# Reading a minibinder's interface with a WD40 repeat protein

The surface covered by the binder is made mostly of loops, with a few strand residues among them. It belongs to a WD40 repeat domain-containing protein from a Ktedonobacteraceae bacterium, and a 71-residue minibinder meets it with two helices. All structures here are computed, and every verdict on binding rests on a prediction rather than a measurement.

Target sequence: MFITKQQVRHVLPVVPNPCAPHVGAQGLDSSVLVWHHQQPQPVCRFRNGFQTPISVVDWSYDGTVIVAGSMTGEVLAWRFATREPLLANRYAHSYAPICGLSWSPGGYYLVAITMACTIQIWQVATRECLLVLPCRGCTTTITWELDGSEFITDDGVVWNEPEQKGARSCY

Starting binder sequence: SKERQQQTWKNMVKIYKELSKASLEEAGGDKKKAEKLMRKVPDVFDDMKELAEEGVEPKEAAKILLELIKQ

The two are predicted to dock like this:
């Protein structure tokens, strides 16, 4: 018995690398493929270990990190050159699709925008979600200070990096 | 276009919000049951995008999507 073709393809637009525009990243189902514009085959593939469909892909500003979000709220990041996973997590209280991502300058934070109008701030070194903020309207863009210490959104949310005092391991 | 994609995204957020409300009502106020329904959003994501692109009123779109995820 032949099962009719029901496999849904979740094909996202190719996102060019900001530092190597002939290289692009593309979400396809539960994977991120990397293409060179003159090659017929992807140059590499990053798998979402949660096996949930990818909803958004982007690059870090320096082109060294690929970030992805899933339709069930997972946030993912990989170092492109080594394929090292940097983040593979989900905020425990939300399954809303990830629809926007921003890797901070300097690489200390990943910010995720969800379809439930929340903004998640992930600390890369600890792999923890530090804070969840509500959107003020319908957040679509994030603009960082050059040093990654602050961002502002197009709908007016402002975040400042917490001040570190005393020993970092005191708690 | 980029502007058109952003508008579709904004419409999808409105639909998602109404779907969350409709799912909670369907669950009789039971948050765990409502969350279970909302975990099926990936199964109807393409339908949600299509409804948003067509400009369907968010409450109407949410009713359609809820019936799909209940199946």
């Amino acid at each position: 018995m032949f099962i009719t073709k029901q496999q849904v393809r979740h094909v996202l637009p190719v996102v060019p690398n900001p530092c190597a525009p002939h290289v692009g990243a593309q979400g396809l189902d539960s994977s991120v493929l990397v293409w060179h514009h003159q090659q017929p085959q992807p140059v590499c593939r990053f798998r979402n270990g949660f096996q949930t469909p990818i909803s958004v892909v982007d690059w870090s500003y320096d082109g060294t990190v690929i970030v992805a979000g899933s339709m069930t709220g997972e946030v993912l990041a990989w170092r492109f050159a080594t394929r090292e996973p940097l983040l593979a997590n989900r905020y425990a209280h939300s399954y809303a699709p990830i629809c926007g991502l921003s890797w901070s300058p300097g690489g200390y934070y990943l910010v995720a925008i969800t379809m439930a109008c929340t903004i998640q701030i992930w600390q890369v070194a600890t792999r923890e979600c530090l804070l969840v903020l509500p959107c003020r309207g319908c957040t679509t863009t994030i603009t960082w200070e050059l040093d990654g210490s602050e961002f502002i959104t197009d709908d007016g949310v402002v975040w400042n990096e917490p001040e570190q005092k005393g020993a970092r391991s005191c708690y | 276009s980029k502007e058109r994609q952003q508008q579709t995204w904004k419409n999808m957020v409105k639909i998602y919000k109404e779907l969350s409300k409709a799912s909670l009502e369907e669950a009789g106020g039971d948050k765990k049951k409502a969350e279970k329904l909302m975990r099926k959003v990936p199964d109807v994501f393409d339908d949600m995008k299509e409804l948003a692109e067509e400009g369907v009123e968010p409450k109407e779109a949410a009713k359609i999507l809820l019936e799909l995820i209940k199946q």

Each variant is built on the running best, initially the starting binder, and compared with it. Swaps always refer to binder residues.

## The two helices and the target loops

What happens with Val13 to Ala and Pro42 to Asp? The pair is computed to be strongly unfavorable. Val13, in helix 1, rests against target Cys117 and Cys138, and Pro42, in helix 2, against target Met71 and Thr72. The variant has no reliable placement on the target. Lost nonpolar bulk or a charge beside methionine could be responsible.

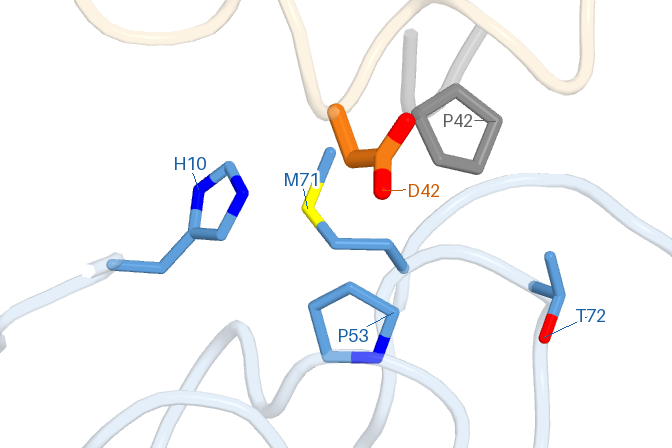
Pro42 to Asp near target Met71 and Thr72, with the old side chain gray, the new one orange and target residues blue. The close-ups each come from a single predicted structure, whose polar contacts are dashed; the text follows the consensus of the predictions, so the two can differ.

How do Tyr16 to Gly and Asp46 to Tyr fare? This variant is computed to be very unfavorable, and its position is uncertain. Tyr16, in helix 1, covers target Ala96, Pro97, Met115 and Ala116, while Asp46, in helix 2, only grazes target His10. Glycine removes the whole ring and tends to weaken helices, making it the likelier cause.

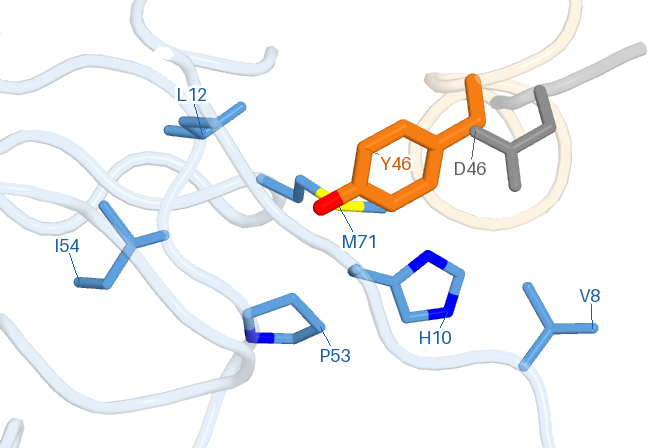
Asp46 to Tyr, with target Val8, His10 and Leu12 nearby.

What about Trp9 to Met with Tyr16 to Ile? The combination is computed to be highly unfavorable. Trp9, in helix 1, lies against target Cys99, Met115 and Thr140 and hydrogen-bonds to the backbone of target Thr139. Both swaps remove aromatic rings, and no dependable docking remains to show which matters more.

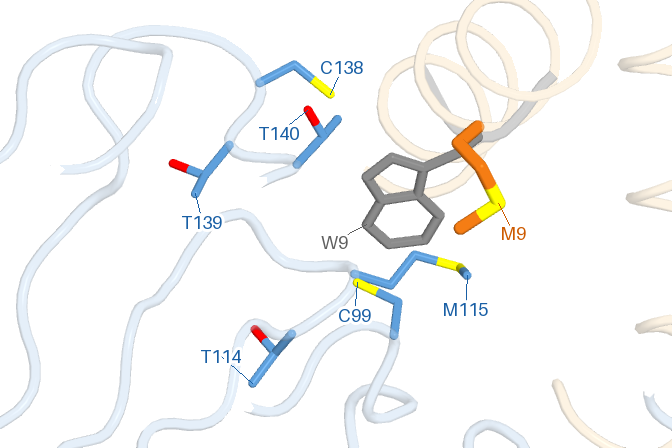
Trp9 to Met near target Cys99, Met115 and Thr140, with the variant laid onto the earlier design's pose.

Where do Tyr16 to Val, Phe45 to Ile and Met48 to Tyr lead? They lead to an unsettled complex, computed to be strongly unfavorable. In helix 2, Phe45 touches target Met71, Pro97 and Met115, and Met48 brushes that same Met115. Short, branched side chains probably cannot cover the surface that the rings of Tyr16 and Phe45 share.

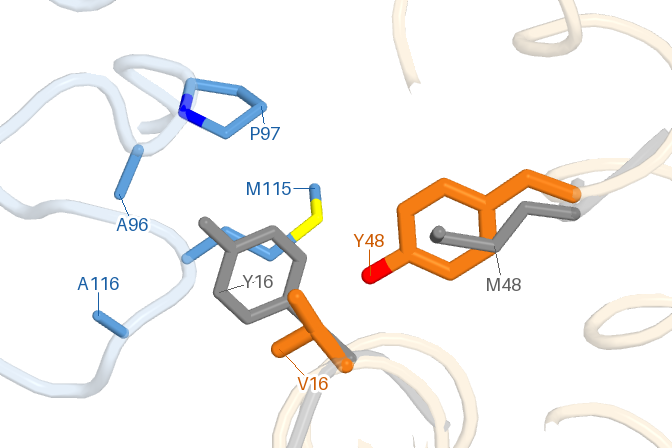
Tyr16 to Val and Met48 to Tyr near target Pro97 and Met115, overlaid on the earlier design's pose.

And Tyr16 to Ile with Phe45 to Ile? The result is computed to be very unfavorable, again without a clear binding position. Met48 is intact here, so changing the two rings is enough. Isoleucine is hydrophobic too, which suggests that shape and reach matter around target Pro97 and Met115.

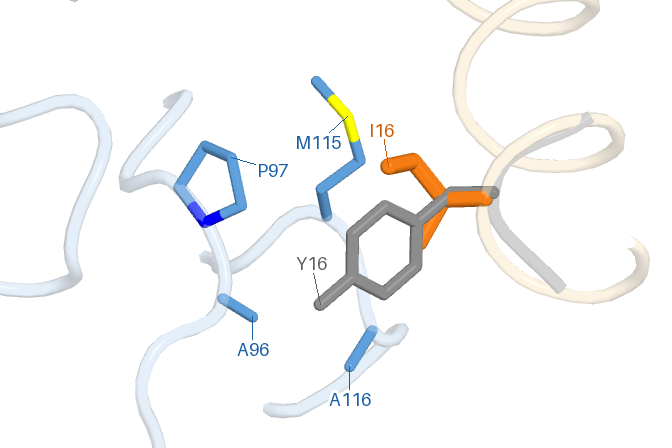
Tyr16 to Ile beside target Ala96, Pro97, Met115 and Ala116, overlaid on the earlier design's pose.

## Around target Tyr95 and Met115

What follows from Met12 to Phe and Arg39 to Lys? By a wide margin, the change is computed to be unfavorable. Met12, in helix 1, meets target Met115, while Arg39, in helix 2, lies along target Tyr95 and hydrogen-bonds to it. The variant cannot be placed with confidence. A rigid ring may crowd the methionine, or lysine may replace arginine's flat tip poorly.

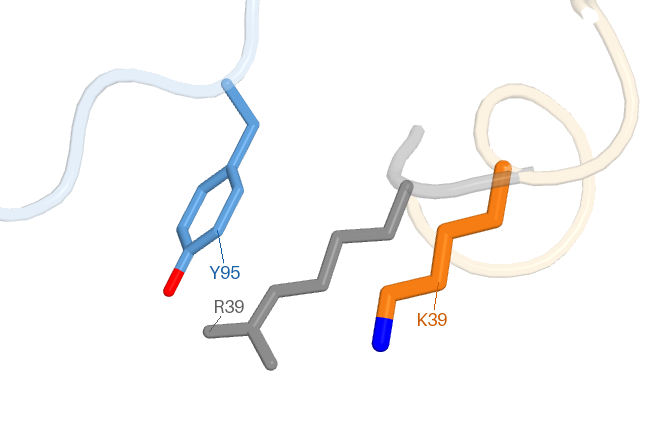
Arg39 to Lys beside target Tyr95.

How does the binder respond to Tyr16 to Ser and Arg39 to Ile? These swaps are computed to be strongly unfavorable and leave the docking unresolved. The original residues together cover the target loop from Tyr95 to Pro97, and both replacements probably fall short of it.

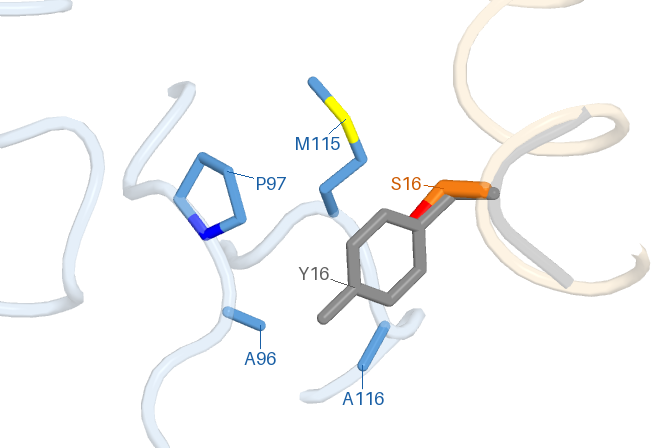
Tyr16 to Ser near target Ala96, Pro97 and Met115, overlaid on the earlier design's pose.

## Near target Cys99, Cys138 and Met71

What do Trp9 to Met, Lys10 to Phe and Pro42 to Ile do together? The trio is computed to be unfavorable. Met9 keeps target Cys99 and Met115 but loses target Thr140 and the backbone hydrogen bond. Phe10, in helix 1, touches target Cys138 as lysine did, and Ile42 adds target Pro53 to proline's contacts. The binder still docks with Met9, hinting that Ile16 was the greater problem in their earlier pairing.

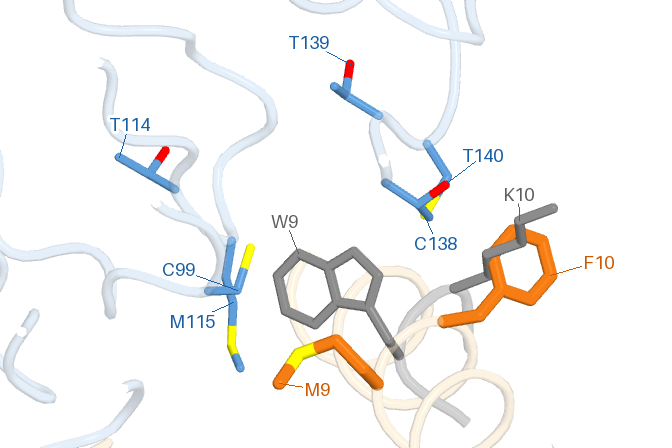
Trp9 to Met and Lys10 to Phe near target Cys99, Cys138 and Thr140.

What is the effect of Pro42 to Arg with Glu54 to Lys? The pair is computed to be favorable and becomes the running best. Arg42 keeps target Thr72 but loses target Met71, and Arg39 loses its hydrogen bond to target Tyr95. Position 54, in helix 2, has no lasting target contact with either residue. The contacts do not explain the gain.

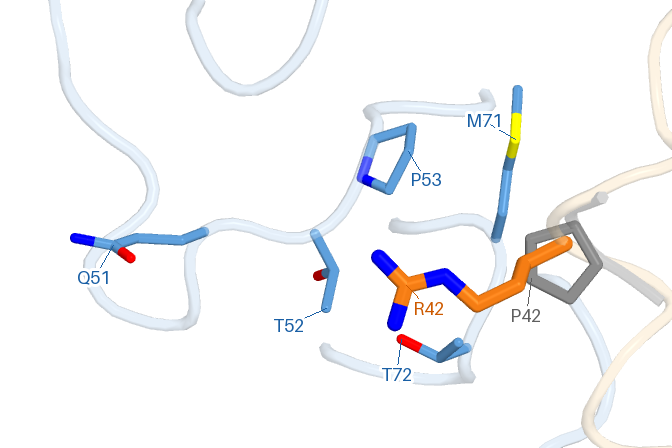
Pro42 to Arg near target Met71 and Thr72.

With Arg42 and Lys54 carried forward, what about Lys10 to Gly, Arg39 to Tyr and Arg42 to Thr? This set is computed to be highly unfavorable, with no trustworthy docking. In the running best, Lys10 meets target Cys138 and Thr140, Arg39 meets target Tyr95, and Arg42 meets target Thr72. All these long side chains go at once, and glycine may also loosen helix 1.

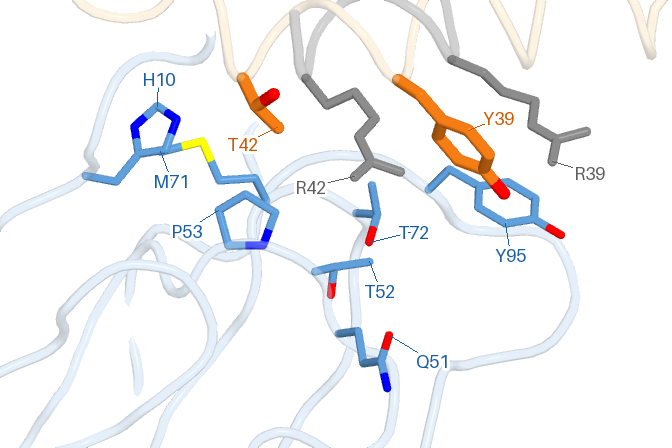
Arg42 to Thr and Arg39 to Tyr near target Thr72 and Tyr95.

How do Trp9 to Met, Glu35 to Lys and Phe45 to Tyr compare? Computed to be favorable, this variant becomes the running best. Met9 touches target Cys99 and Thr140, where Trp9 had kept only Cys99. Tyr45 retains phenylalanine's contacts with target Ser55, Met71, Pro97 and Met115, and its hydroxyl may suit the serine. Lys35, in helix 2, gives up glutamate's faint contact with target Tyr95.

Along helix 1, Lys10 leaves target Cys138 and Thr140 for a salt bridge with target Asp154. Gln5 gains target Pro13, Val13 gains target Cys99, and Gln6 loses target Thr140. Flexible methionine may let the helix settle differently, but since Met9 also appears in unfavorable variants, it cannot take the credit alone.

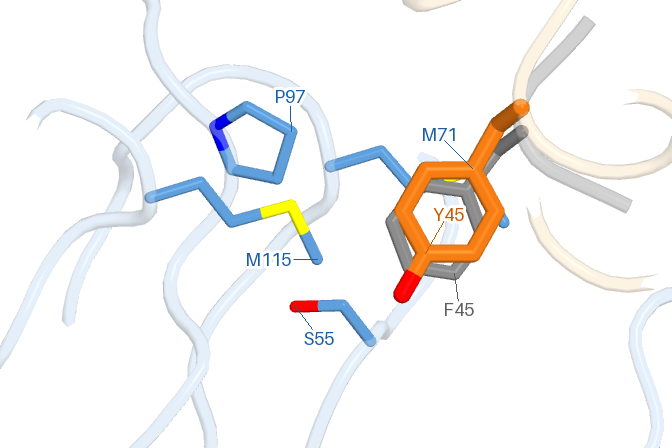
Phe45 to Tyr among target Ser55, Met71, Pro97 and Met115.

Keeping those three swaps, what comes of Arg42 to Pro and Lys49 to Gln? The change is computed to be favorable, and the running best takes on both. The restored proline trades target Thr72 for target Met71, a plausible partner for its nonpolar ring. Gln49, in helix 2, drops lysine's glancing contacts with target Val11 and Leu12. Position 42 has now changed in both directions in favorable variants, so the accompanying swaps may matter as much.

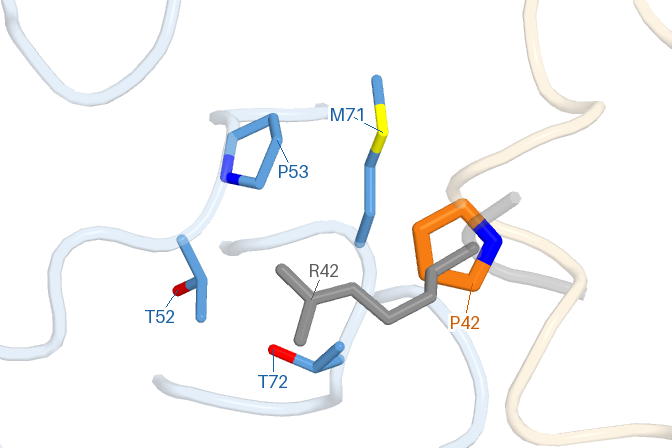
Arg42 to Pro near target Met71 and Thr72.

## Near target Asp154, Cys117 and His10

What if Lys10 to Arg, Met12 to Thr and Arg39 to Lys come together? Although the binder still docks, the outcome is computed to be very unfavorable. Arg10 loses the salt bridge to target Asp154 and only skims target Cys138 and Thr140. Thr12 still touches target Met115, and Lys39 target Tyr95, but Tyr45 loses target Ser55 and Met48 loses target Met115. Preserving charge does not seem to preserve the fit.

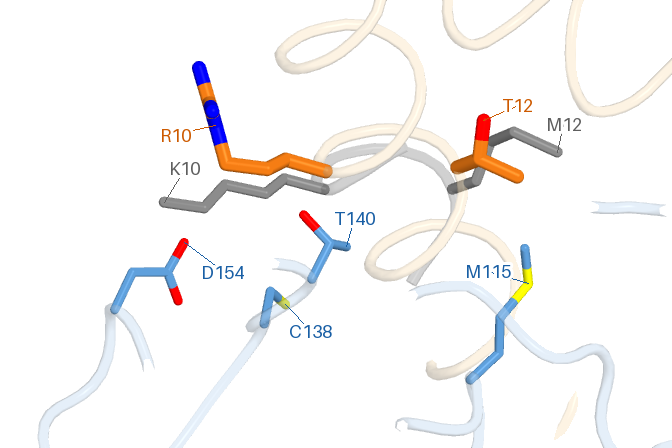
Lys10 to Arg and Met12 to Thr near target Asp154, Cys138 and Met115.

How do Lys10 to Arg, Tyr16 to Trp and Lys17 to Ser turn out? They are computed to be strongly unfavorable, leaving the binder's position in doubt. The swaps affect the salt bridge, the ring over target Pro97, and the contact of Lys17, in helix 1, with target Cys117. Tryptophan may be too large, though Arg10 and Ser17 are also possible causes.

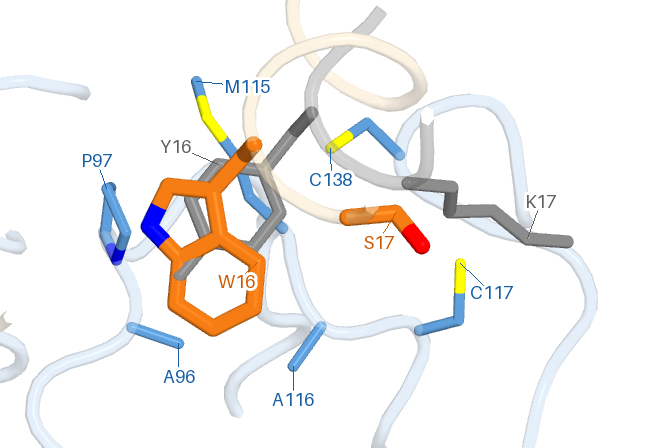
Tyr16 to Trp and Lys17 to Ser near target Pro97, Met115 and Cys117.

What results from Lys17 to Phe and Asp46 to Glu? This pair is computed to be highly unfavorable, and no convincing complex emerges. In the running best, Lys17 lies against target Cys117 and Asp46 hydrogen-bonds to target His10. Glutamate's extra length could misalign that bond, or phenylalanine could fit poorly where a flexible chain lay.

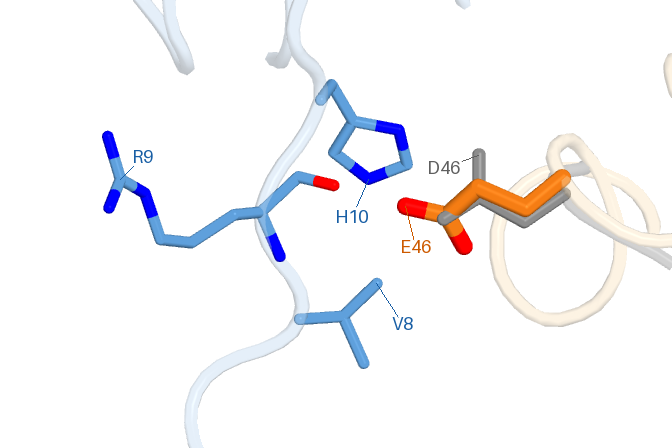
Asp46 to Glu near target Val8, Arg9 and His10.

## What this target wants from a binder

The overall best is the variant that restores Pro42 and introduces Gln49, while carrying Met9, Lys35, Tyr45 and Lys54. It is computed to be far more favorable than the start, with a confidently predicted interface.

Final binder sequence: SKERQQQTMKNMVKIYKELSKASLEEAGGDKKKAKKLMRKVPDVYDDMQELAEKGVEPKEAAKILLELIKQ

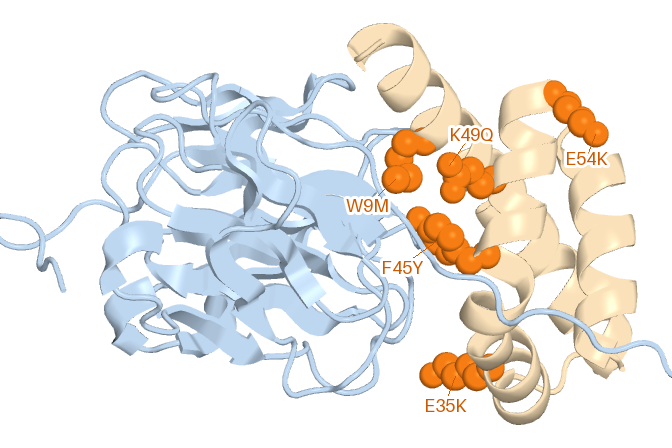
The final complex, with the target pale blue, the binder pale orange and side chains that differ from the start as orange spheres.

The predictions favor aromatic rings over the patch around target Pro97 and Met115: tyrosine at binder position 16, and tyrosine or phenylalanine at 45. The binder's Met12 and Met48 add flexible nonpolar contact with target Met115, while Met9 and Val13 cover target Cys99 and Pro42 meets target Met71.

Around this center, the favored binder uses Lys10 for a salt bridge with target Asp154 and Asp46 for a hydrogen bond to target His10. Its long Arg39, Lys17 and Lys14 side chains lie against target Tyr95, Cys117 and Cys138, respectively.

Because the swaps come in groups, advice on any single position is an inference. The predictions argue most consistently against replacing Tyr16, whether with something smaller or with tryptophan. They also discourage isoleucine at 45, glycine in helix 1, and changes to Lys10, Met12, Lys17, Arg39 or Asp46, even those that keep the charge.